User: My target is the plasmid-encoded fimbriae regulatory protein from Enterobacteriaceae, possibly just one domain of it.

Target sequence: MSNDACDKILSFMQSQANGRINIPVRTRSIADAAGLIIYQARAYLVTLEGAGVVEKMNAGKGVSGRWRLV

Starting nanobody (VHH): EVQVVESGGGLVQPGGSLRLSCAASGFSFENPIILVGWYRQAPGNQHERVAIISYSGVVFYPDSVKGRFTISRDNAKNTGYLQMNSLKSEDTAVYYCAAFDLSDPGKSYWGQGTQVTVSS

Here is the predicted structure of the unmutated complex.
């Protein structure tokens, strides 16, 4: 079986950067695009951040996290 | 024991090629949640991501190596590869293989590195 959740996350984030400024995307938007609950999406994103594929944008205390492709 | 081990480093002239291998043991690349990557570190610098490949074959390269380096993986042989072509002196570094478990943040496996030196 393939892990299509990772591919869905990456495809969605690539579509958000297509030909435009690489605008950070909310964790909720990524979760919705990948068919994941927010905790699942966050777990994948933390691992992808550790791998240097995405970066988390600090938006301040109490503000939802945003991510972009590196 | 769980580990990844790099091989294939060496001395090469500018314009030359090398192929690095990354052998995994104690876990399986046939697990579709395993992300495989190559990183490099020159003295005084932080690790730089050189290439990443997902189980299904989605790849990422920084602009500095794009078009010159190719990552691949043979899941049945539990081995990853980095083909490096058109090598330049600025590619000189210790190259590390890493594997990441996508379902378990913080669970990653790193090799001890293999030296690549590009010098005339």
């Amino acid at each position: 079986m393939s892990n299509d959740a990772c591919d869905k996350i990456l495809s969605f984030m690539q579509s958000q950067a297509n030909g435009r400024i690489n605008i950070p995307v909310r964790t909720r938007s990524i979760a919705d695009a990948a068919g994941l609950i927010i905790y699942q999406a966050r777990a994948y994103l933390v691992t992808l951040e550790g791998a240097g594929v995405v970066e988390k944008m600090n938006a301040g205390k109490g503000v939802s996290g945003r991510w972009r492709l590196v | 024991e769980v580990q990844v081990v790099e091989s294939g480093g060496g001395l090469v002239q500018p314009g030359g090629s090398l192929r690095l291998s990354c052998a995994a043991s104690g876990f399986s690349f046939e697990n579709p949640i395993i992300l495989v990557g190559w990183y490099r570190q020159a003295p005084g610098n932080q690790h730089e991501r050189v290439a990443i490949i997902s189980y299904s074959g989605v790849v990422f390269y920084p602009d500095s190596v794009k078009g010159r380096f190719t990552i691949s993986r043979d899941n049945a042989k539990n081995t990853g590869y980095l083909q490096m072509n058109s090598l330049k002196s600025e590619d000189t570094a210790v190259y590390y293989c890493a594997a990441f478990d996508l379902s378990d943040p913080g669970k990653s496996y790193w090799g001890q590195g293999t030296q690549v030196t590009v010098s005339s």

Where does the binder sit?

Advisor: On a mostly helical site. The binder's CDR2 loop lies against target Asp7, Leu10 and Val53, while CDR3 covers Cys6 and the helical stretch from Ala43 to Ala51. Binder framework residues Tyr39 and Arg49 hydrogen-bond to the target backbone. Numbering is sequential along each chain, with no antibody scheme. All structures and binding effects here are computed and would need experiments to confirm them.

User: Binder Pro32, in CDR1, only grazes target Asn3. Predict how Pro32 to Ala affects complex formation.

Advisor: It is predicted to leave complex formation about the same. Alanine rests against target Asn3, so the proline ring seems dispensable. The starting design remains the current lead.

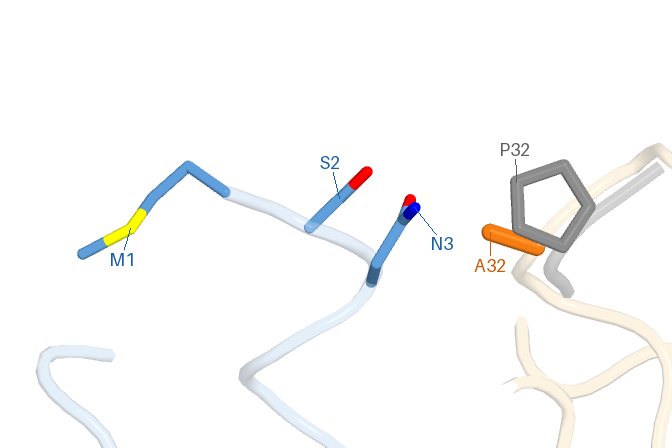
Binder Pro32 to Ala, with the old side chain gray, the new one orange, and target Met1, Ser2 and Asn3 blue. In every panel, a dashed line is a polar contact in that particular model; a bond that most other predictions lack is treated as absent in the text.

User: In CDR3, binder Pro105 lies against target Ala43 and Val46. Does Pro105 to Val weaken or strengthen the grip?

Advisor: Neither, the modelled grip is essentially unchanged. Valine meets the same residues, probably because it is similarly compact and nonpolar.

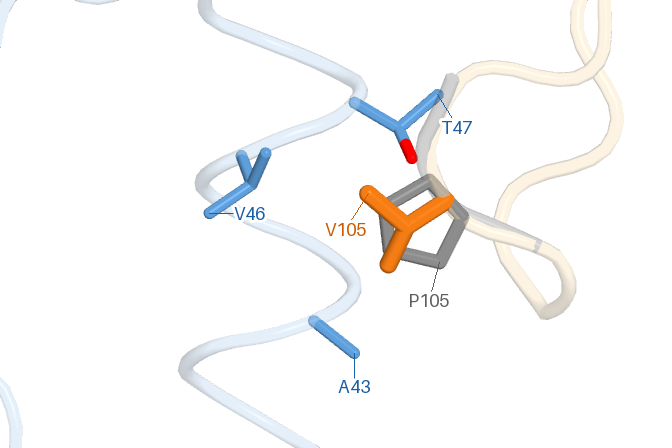
Binder Pro105 to Val, with target Ala43, Val46 and Thr47.

User: Should Pro105 to Tyr, at that same patch, be considered a gain-of-binding variant?

Advisor: No, the predicted effect is neutral. Tyrosine also sits on target Ala43 and Val46, and its larger ring appears to add nothing useful. Proline stays.

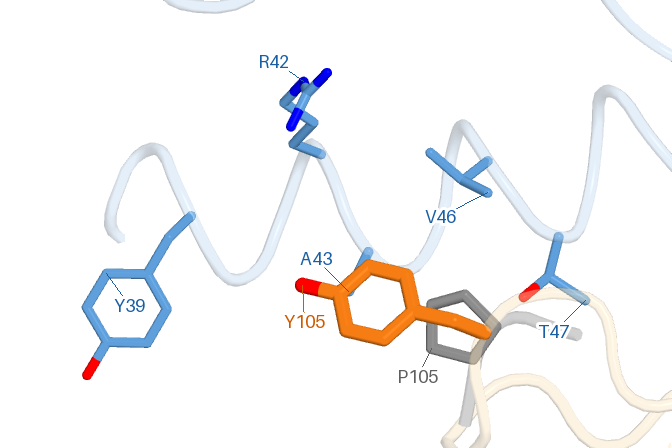
Binder Pro105 to Tyr, with the target's Tyr39, Arg42, Ala43, Val46 and Thr47.

User: Binder Phe100, in CDR3, presses on target Ala51. I'm thinking about Phe100 to Arg. Worth it?

Advisor: Probably not; binding is predicted to fall. This design cannot be placed reliably on the target, so its contacts are unknown. A charged side chain plausibly makes a poor partner for alanine's methyl group.

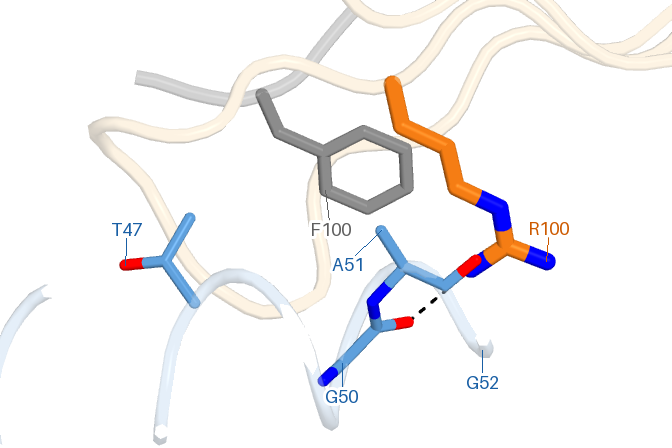
Binder Phe100 to Arg, with target Thr47, Gly50, Ala51 and Gly52.

User: Predict the consequence for target engagement of Phe100 to Leu, replacing the same ring over target Ala51.

Advisor: Weaker engagement is predicted, and the binding arrangement is again uncertain. Since leucine is nonpolar too, the size or flat shape of phenylalanine may matter. Phe100 is kept.

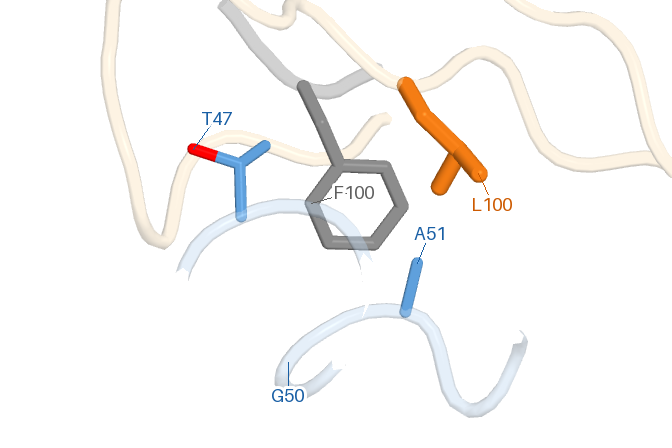
Binder Phe100 to Leu, with target Thr47, Gly50 and Ala51.

User: Binder Ile52, in CDR2, contacts target Val53. Is Ile52 to Thr an improvement over the current lead?

Advisor: No, it is predicted to be on par. Threonine still touches target Val53, perhaps because it branches close to the backbone as isoleucine does. The swap is not kept.

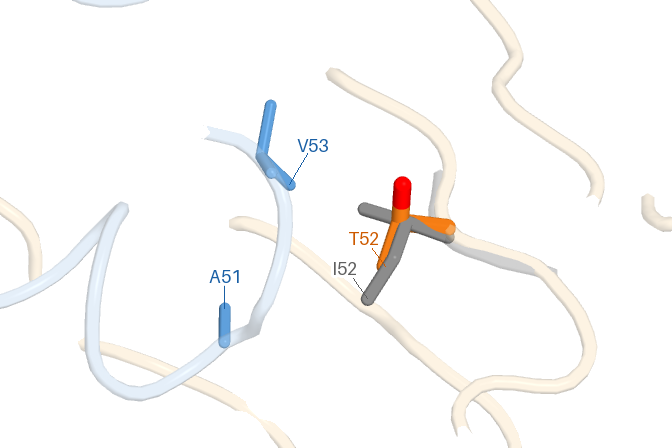
Binder Ile52 to Thr, with target Ala51 and Val53.

User: Binder Leu102, in CDR3, nestles among target Cys6, Tyr44, Thr47 and Leu48. What does Leu102 to Tyr do to complex formation?

Advisor: Complex formation is predicted to be largely unaffected, so leucine stays. Tyrosine reaches the same residues, which suggests there is room for an aromatic ring.

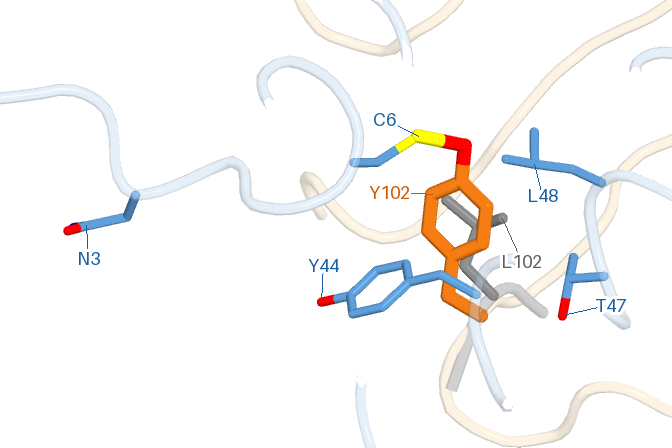
Binder Leu102 to Tyr, with target Asn3, Cys6, Tyr44, Thr47 and Leu48.

User: Binder Val58, in CDR2, leans on target Asp7 and Leu10. Does Val58 to Ala loosen or tighten the grip?

Advisor: Neither, the computed grip is about the same. Alanine only brushes target Asp7, and binder Arg49 loses its hydrogen bond to the backbone of target Val70. Those lost contacts may contribute little. The starting design is still the current lead.

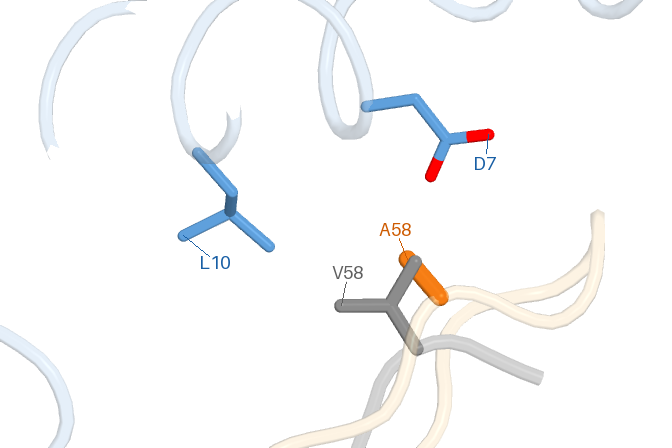
Binder Val58 to Ala, with target Asp7 and Leu10.

User: Binder Phe60, in CDR2, covers target Leu10 and Val53. Does Phe60 to Asp count as a gain-of-binding variant?

Advisor: Yes, it is predicted to gain binding, and this design becomes the current lead. Asp60 hydrogen-bonds to target Gln14, as does the backbone of binder Val59. Glutamine's amide can both donate and accept hydrogen bonds, and engaging it seems to outweigh losing the ring's packing and the bond from binder Arg49 to target Val70.

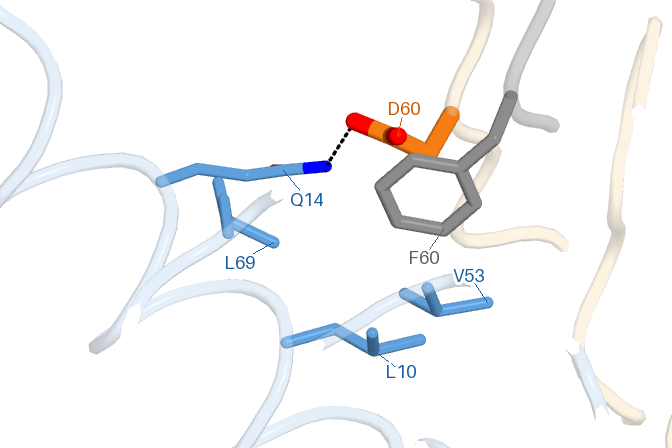
Binder Phe60 to Asp, with target Leu10, Gln14, Val53 and Leu69.

User: In the current lead, Ser54 of CDR2 hydrogen-bonds to target Asp7. Is Ser54 to Arg worth making?

Advisor: Probably not; binding is predicted to fall sharply. No trustworthy structure of the complex emerges. Although arginine can pair with aspartate, it may be far too long for a space that suits serine's small hydroxyl. Ser54 stays.

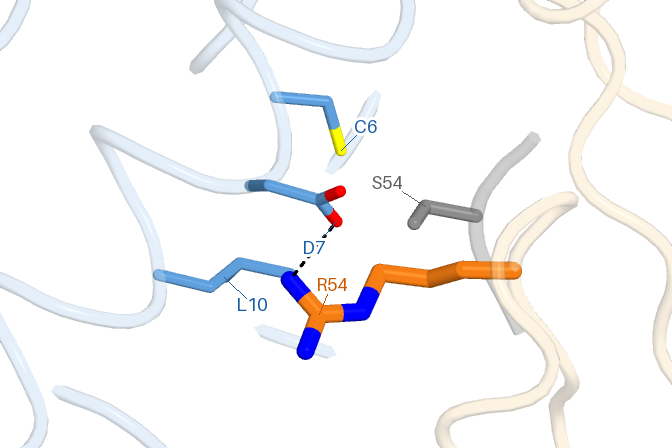
Binder Ser54 to Arg, with target Cys6, Asp7 and Leu10.

User: Back to binder Pro105, on target Ala43 and Val46. Predict what Pro105 to Trp means for engagement.

Advisor: Engagement is expected to weaken, so the swap is dropped. Tryptophan keeps those contacts, and binder Arg49 regains its bond to target Val70, so the contacts don't explain the loss. The bulkier fused rings might exceed what this spot accommodates, although tyrosine is tolerated in the starting design.

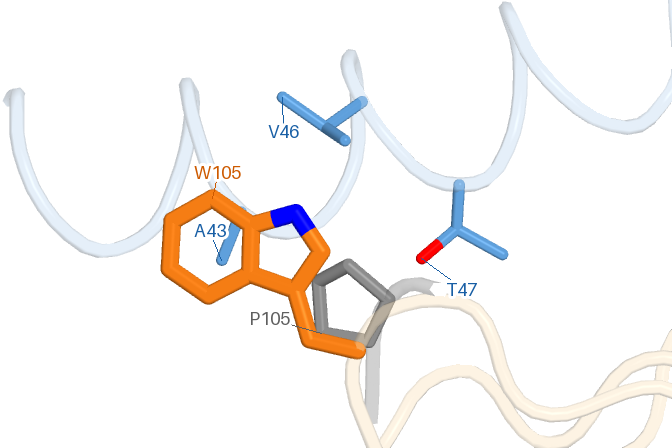
Binder Pro105 to Trp, with target Ala43, Val46 and Thr47.

User: Binder Phe100 still rests on target Ala51. With Asp60 in the binder, is Phe100 to Leu an improvement over the current lead?

Advisor: No, it's a predicted step backward. Leucine touches target Ala51, while binder Pro105 trades target Ala43 for Thr47, and binder Arg49 picks up target Val53 and the Val70 backbone. These adjustments apparently cannot replace the broad face of phenylalanine, which stays.

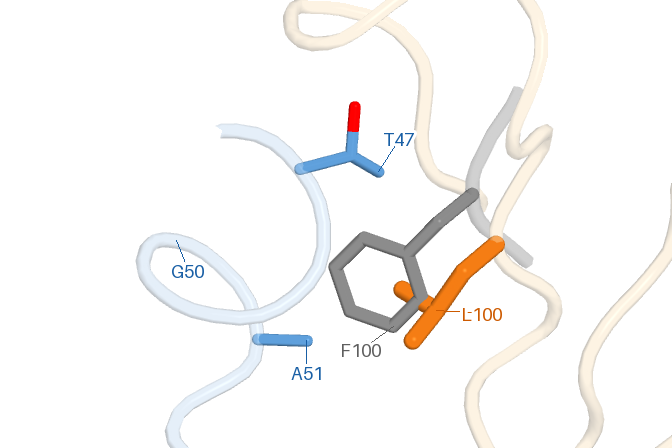
Binder Phe100 to Leu, with target Thr47, Gly50 and Ala51.

User: Binder Pro32 now sits against target Asn3. Predict the effect of Pro32 to Glu on complex formation.

Advisor: No real change is predicted. Glutamate keeps the contact, and binder Tyr55 also settles against target Asn3. As with alanine, the position seems tolerant, and proline is retained.

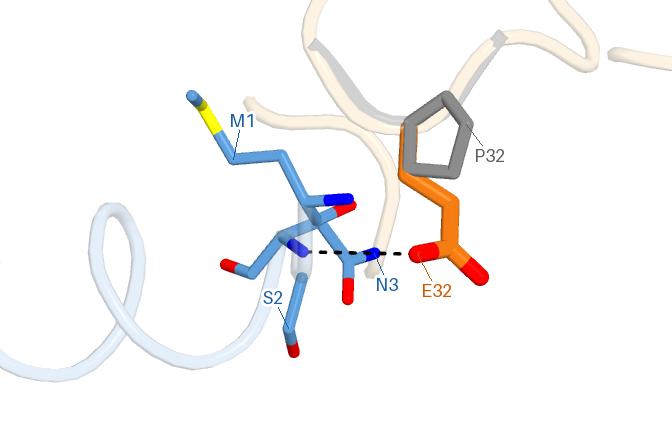
Binder Pro32 to Glu, with target Met1, Ser2 and Asn3.

User: In the current lead, Tyr55 of CDR2 just skims target Asn3. Would Tyr55 to His weaken or strengthen the grip?

Advisor: Neither, the predicted grip holds roughly steady. Histidine makes no lasting contact with the target, while binder Arg49 gains one with target Val53. Tyrosine probably contributes too little here to be missed. The current lead stands.

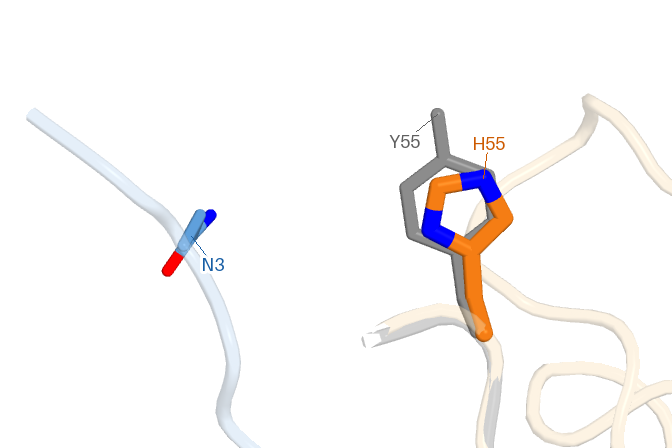
Binder Tyr55 to His, with target Asn3.

User: Binder Val58 still lies on target Asp7 and Leu10. Should Val58 to Arg be considered a gain-of-binding swap?

Advisor: No, it is predicted to lose binding. Arginine keeps those contacts and hydrogen-bonds to target Ser11, and the backbone of binder Leu102 bonds to target Thr47. However, binder Val59 loses its backbone bond to target Gln14, which may matter more than the additions.

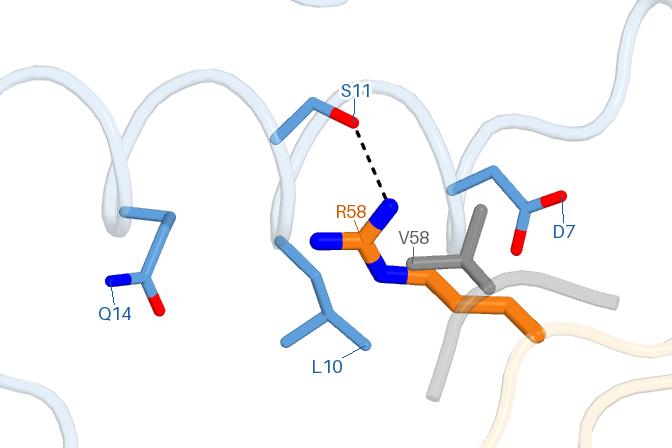
Binder Val58 to Arg, with target Asp7, Leu10, Ser11 and Gln14.

User: I'm considering Val58 to Phe at the same spot. Worth it?

Advisor: Probably not; a drop in binding is predicted. The ring lies against target Leu10 and Gln14, and the bond from binder Val59 to Gln14 disappears again. Both large replacements may crowd that interaction, so valine stays.

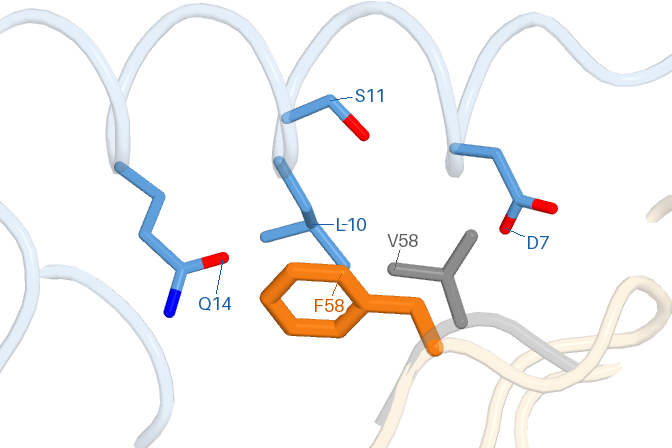
Binder Val58 to Phe, with target Asp7, Leu10, Ser11 and Gln14.

User: In the current lead, Leu102 touches target Cys6 and Thr47. Predict the consequence of Leu102 to Phe for engagement.

Advisor: Stronger engagement is predicted, making this design the current lead. Phenylalanine keeps those contacts and reaches target Tyr44 and Leu48, while binder Arg49 recovers its bond to target Val70. The ring likely fills this largely nonpolar patch better. Tyrosine's neutral result could reflect a cost of burying its hydroxyl, though that design also lacks Asp60.

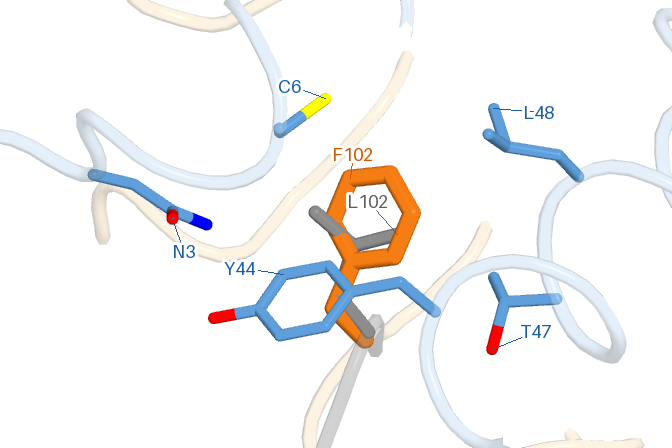
Binder Leu102 to Phe, with target Asn3, Cys6, Tyr44, Thr47 and Leu48.

User: Binder Ile33, in CDR1, has no consistent contact with the target. Is Ile33 to Asn an improvement over the current lead?

Advisor: Yes, a predicted improvement, and the swap is kept. Asn33 hydrogen-bonds to target Asn3, and binder Tyr55 comes to rest on target Ser2. An amide offers a polar partner that isoleucine cannot, which may help settle the target's N-terminal loop against the binder.

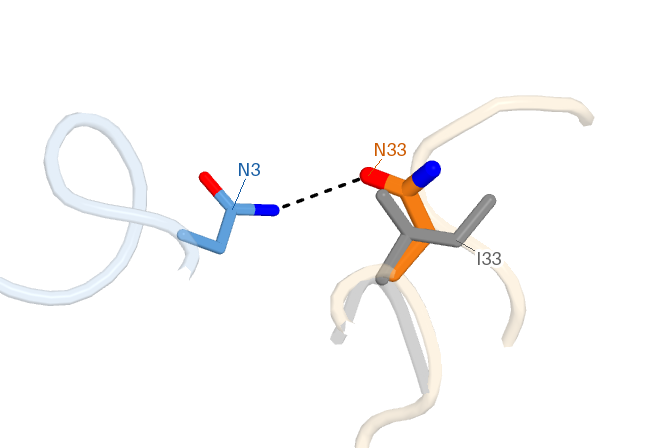
Binder Ile33 to Asn, with target Asn3.

User: Which design is best overall?

Advisor: The one combining Phe60 to Asp, Leu102 to Phe and Ile33 to Asn. Its predicted binding ranks far above that of the starting design, and its interface is modelled with confidence.

Final sequence: EVQVVESGGGLVQPGGSLRLSCAASGFSFENPNILVGWYRQAPGNQHERVAIISYSGVVDYPDSVKGRFTISRDNAKNTGYLQMNSLKSEDTAVYYCAAFDFSDPGKSYWGQGTQVTVSS

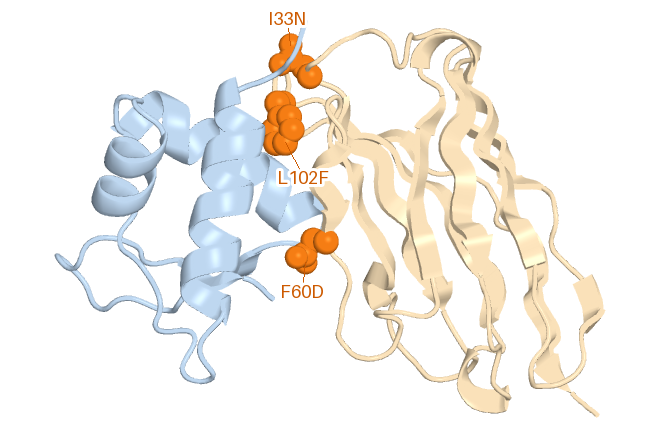
The whole final complex, with the target pale blue, the binder pale orange, and side chains that differ from the start as orange spheres.

User: What does this target want from a binder?

Advisor: The predictions favor aromatic, nonpolar packing from CDR3: Phe100 over target Gly50 and Ala51, and Phe102 among target Cys6, Tyr44, Thr47 and Leu48. In the other loops they favor short polar side chains, with Asn33 bonding to target Asn3, Ser54 to target Asp7, and Asp60, alongside the Val59 backbone, to target Gln14.

In the final model, binder Ser56 also bonds to target Asp7. Binder Tyr39 holds the target backbone at Ala51, and binder Arg49 holds it at Gly52 and Val70. No swap tests how much these residues matter.

Binder positions 32, 52 and 55 tolerate the swaps tried, although Tyr55 is more engaged in the final design, where it bonds to the backbone of target Met1. The predictions argue against leucine or arginine at binder position 100, tryptophan at 105, bulky side chains at 58 and, most strongly, arginine at 54. Overall, they favor small side chains around the hydrogen bonds to target Asp7 and Gln14, and phenylalanine rings against the nonpolar helical surface beneath CDR3.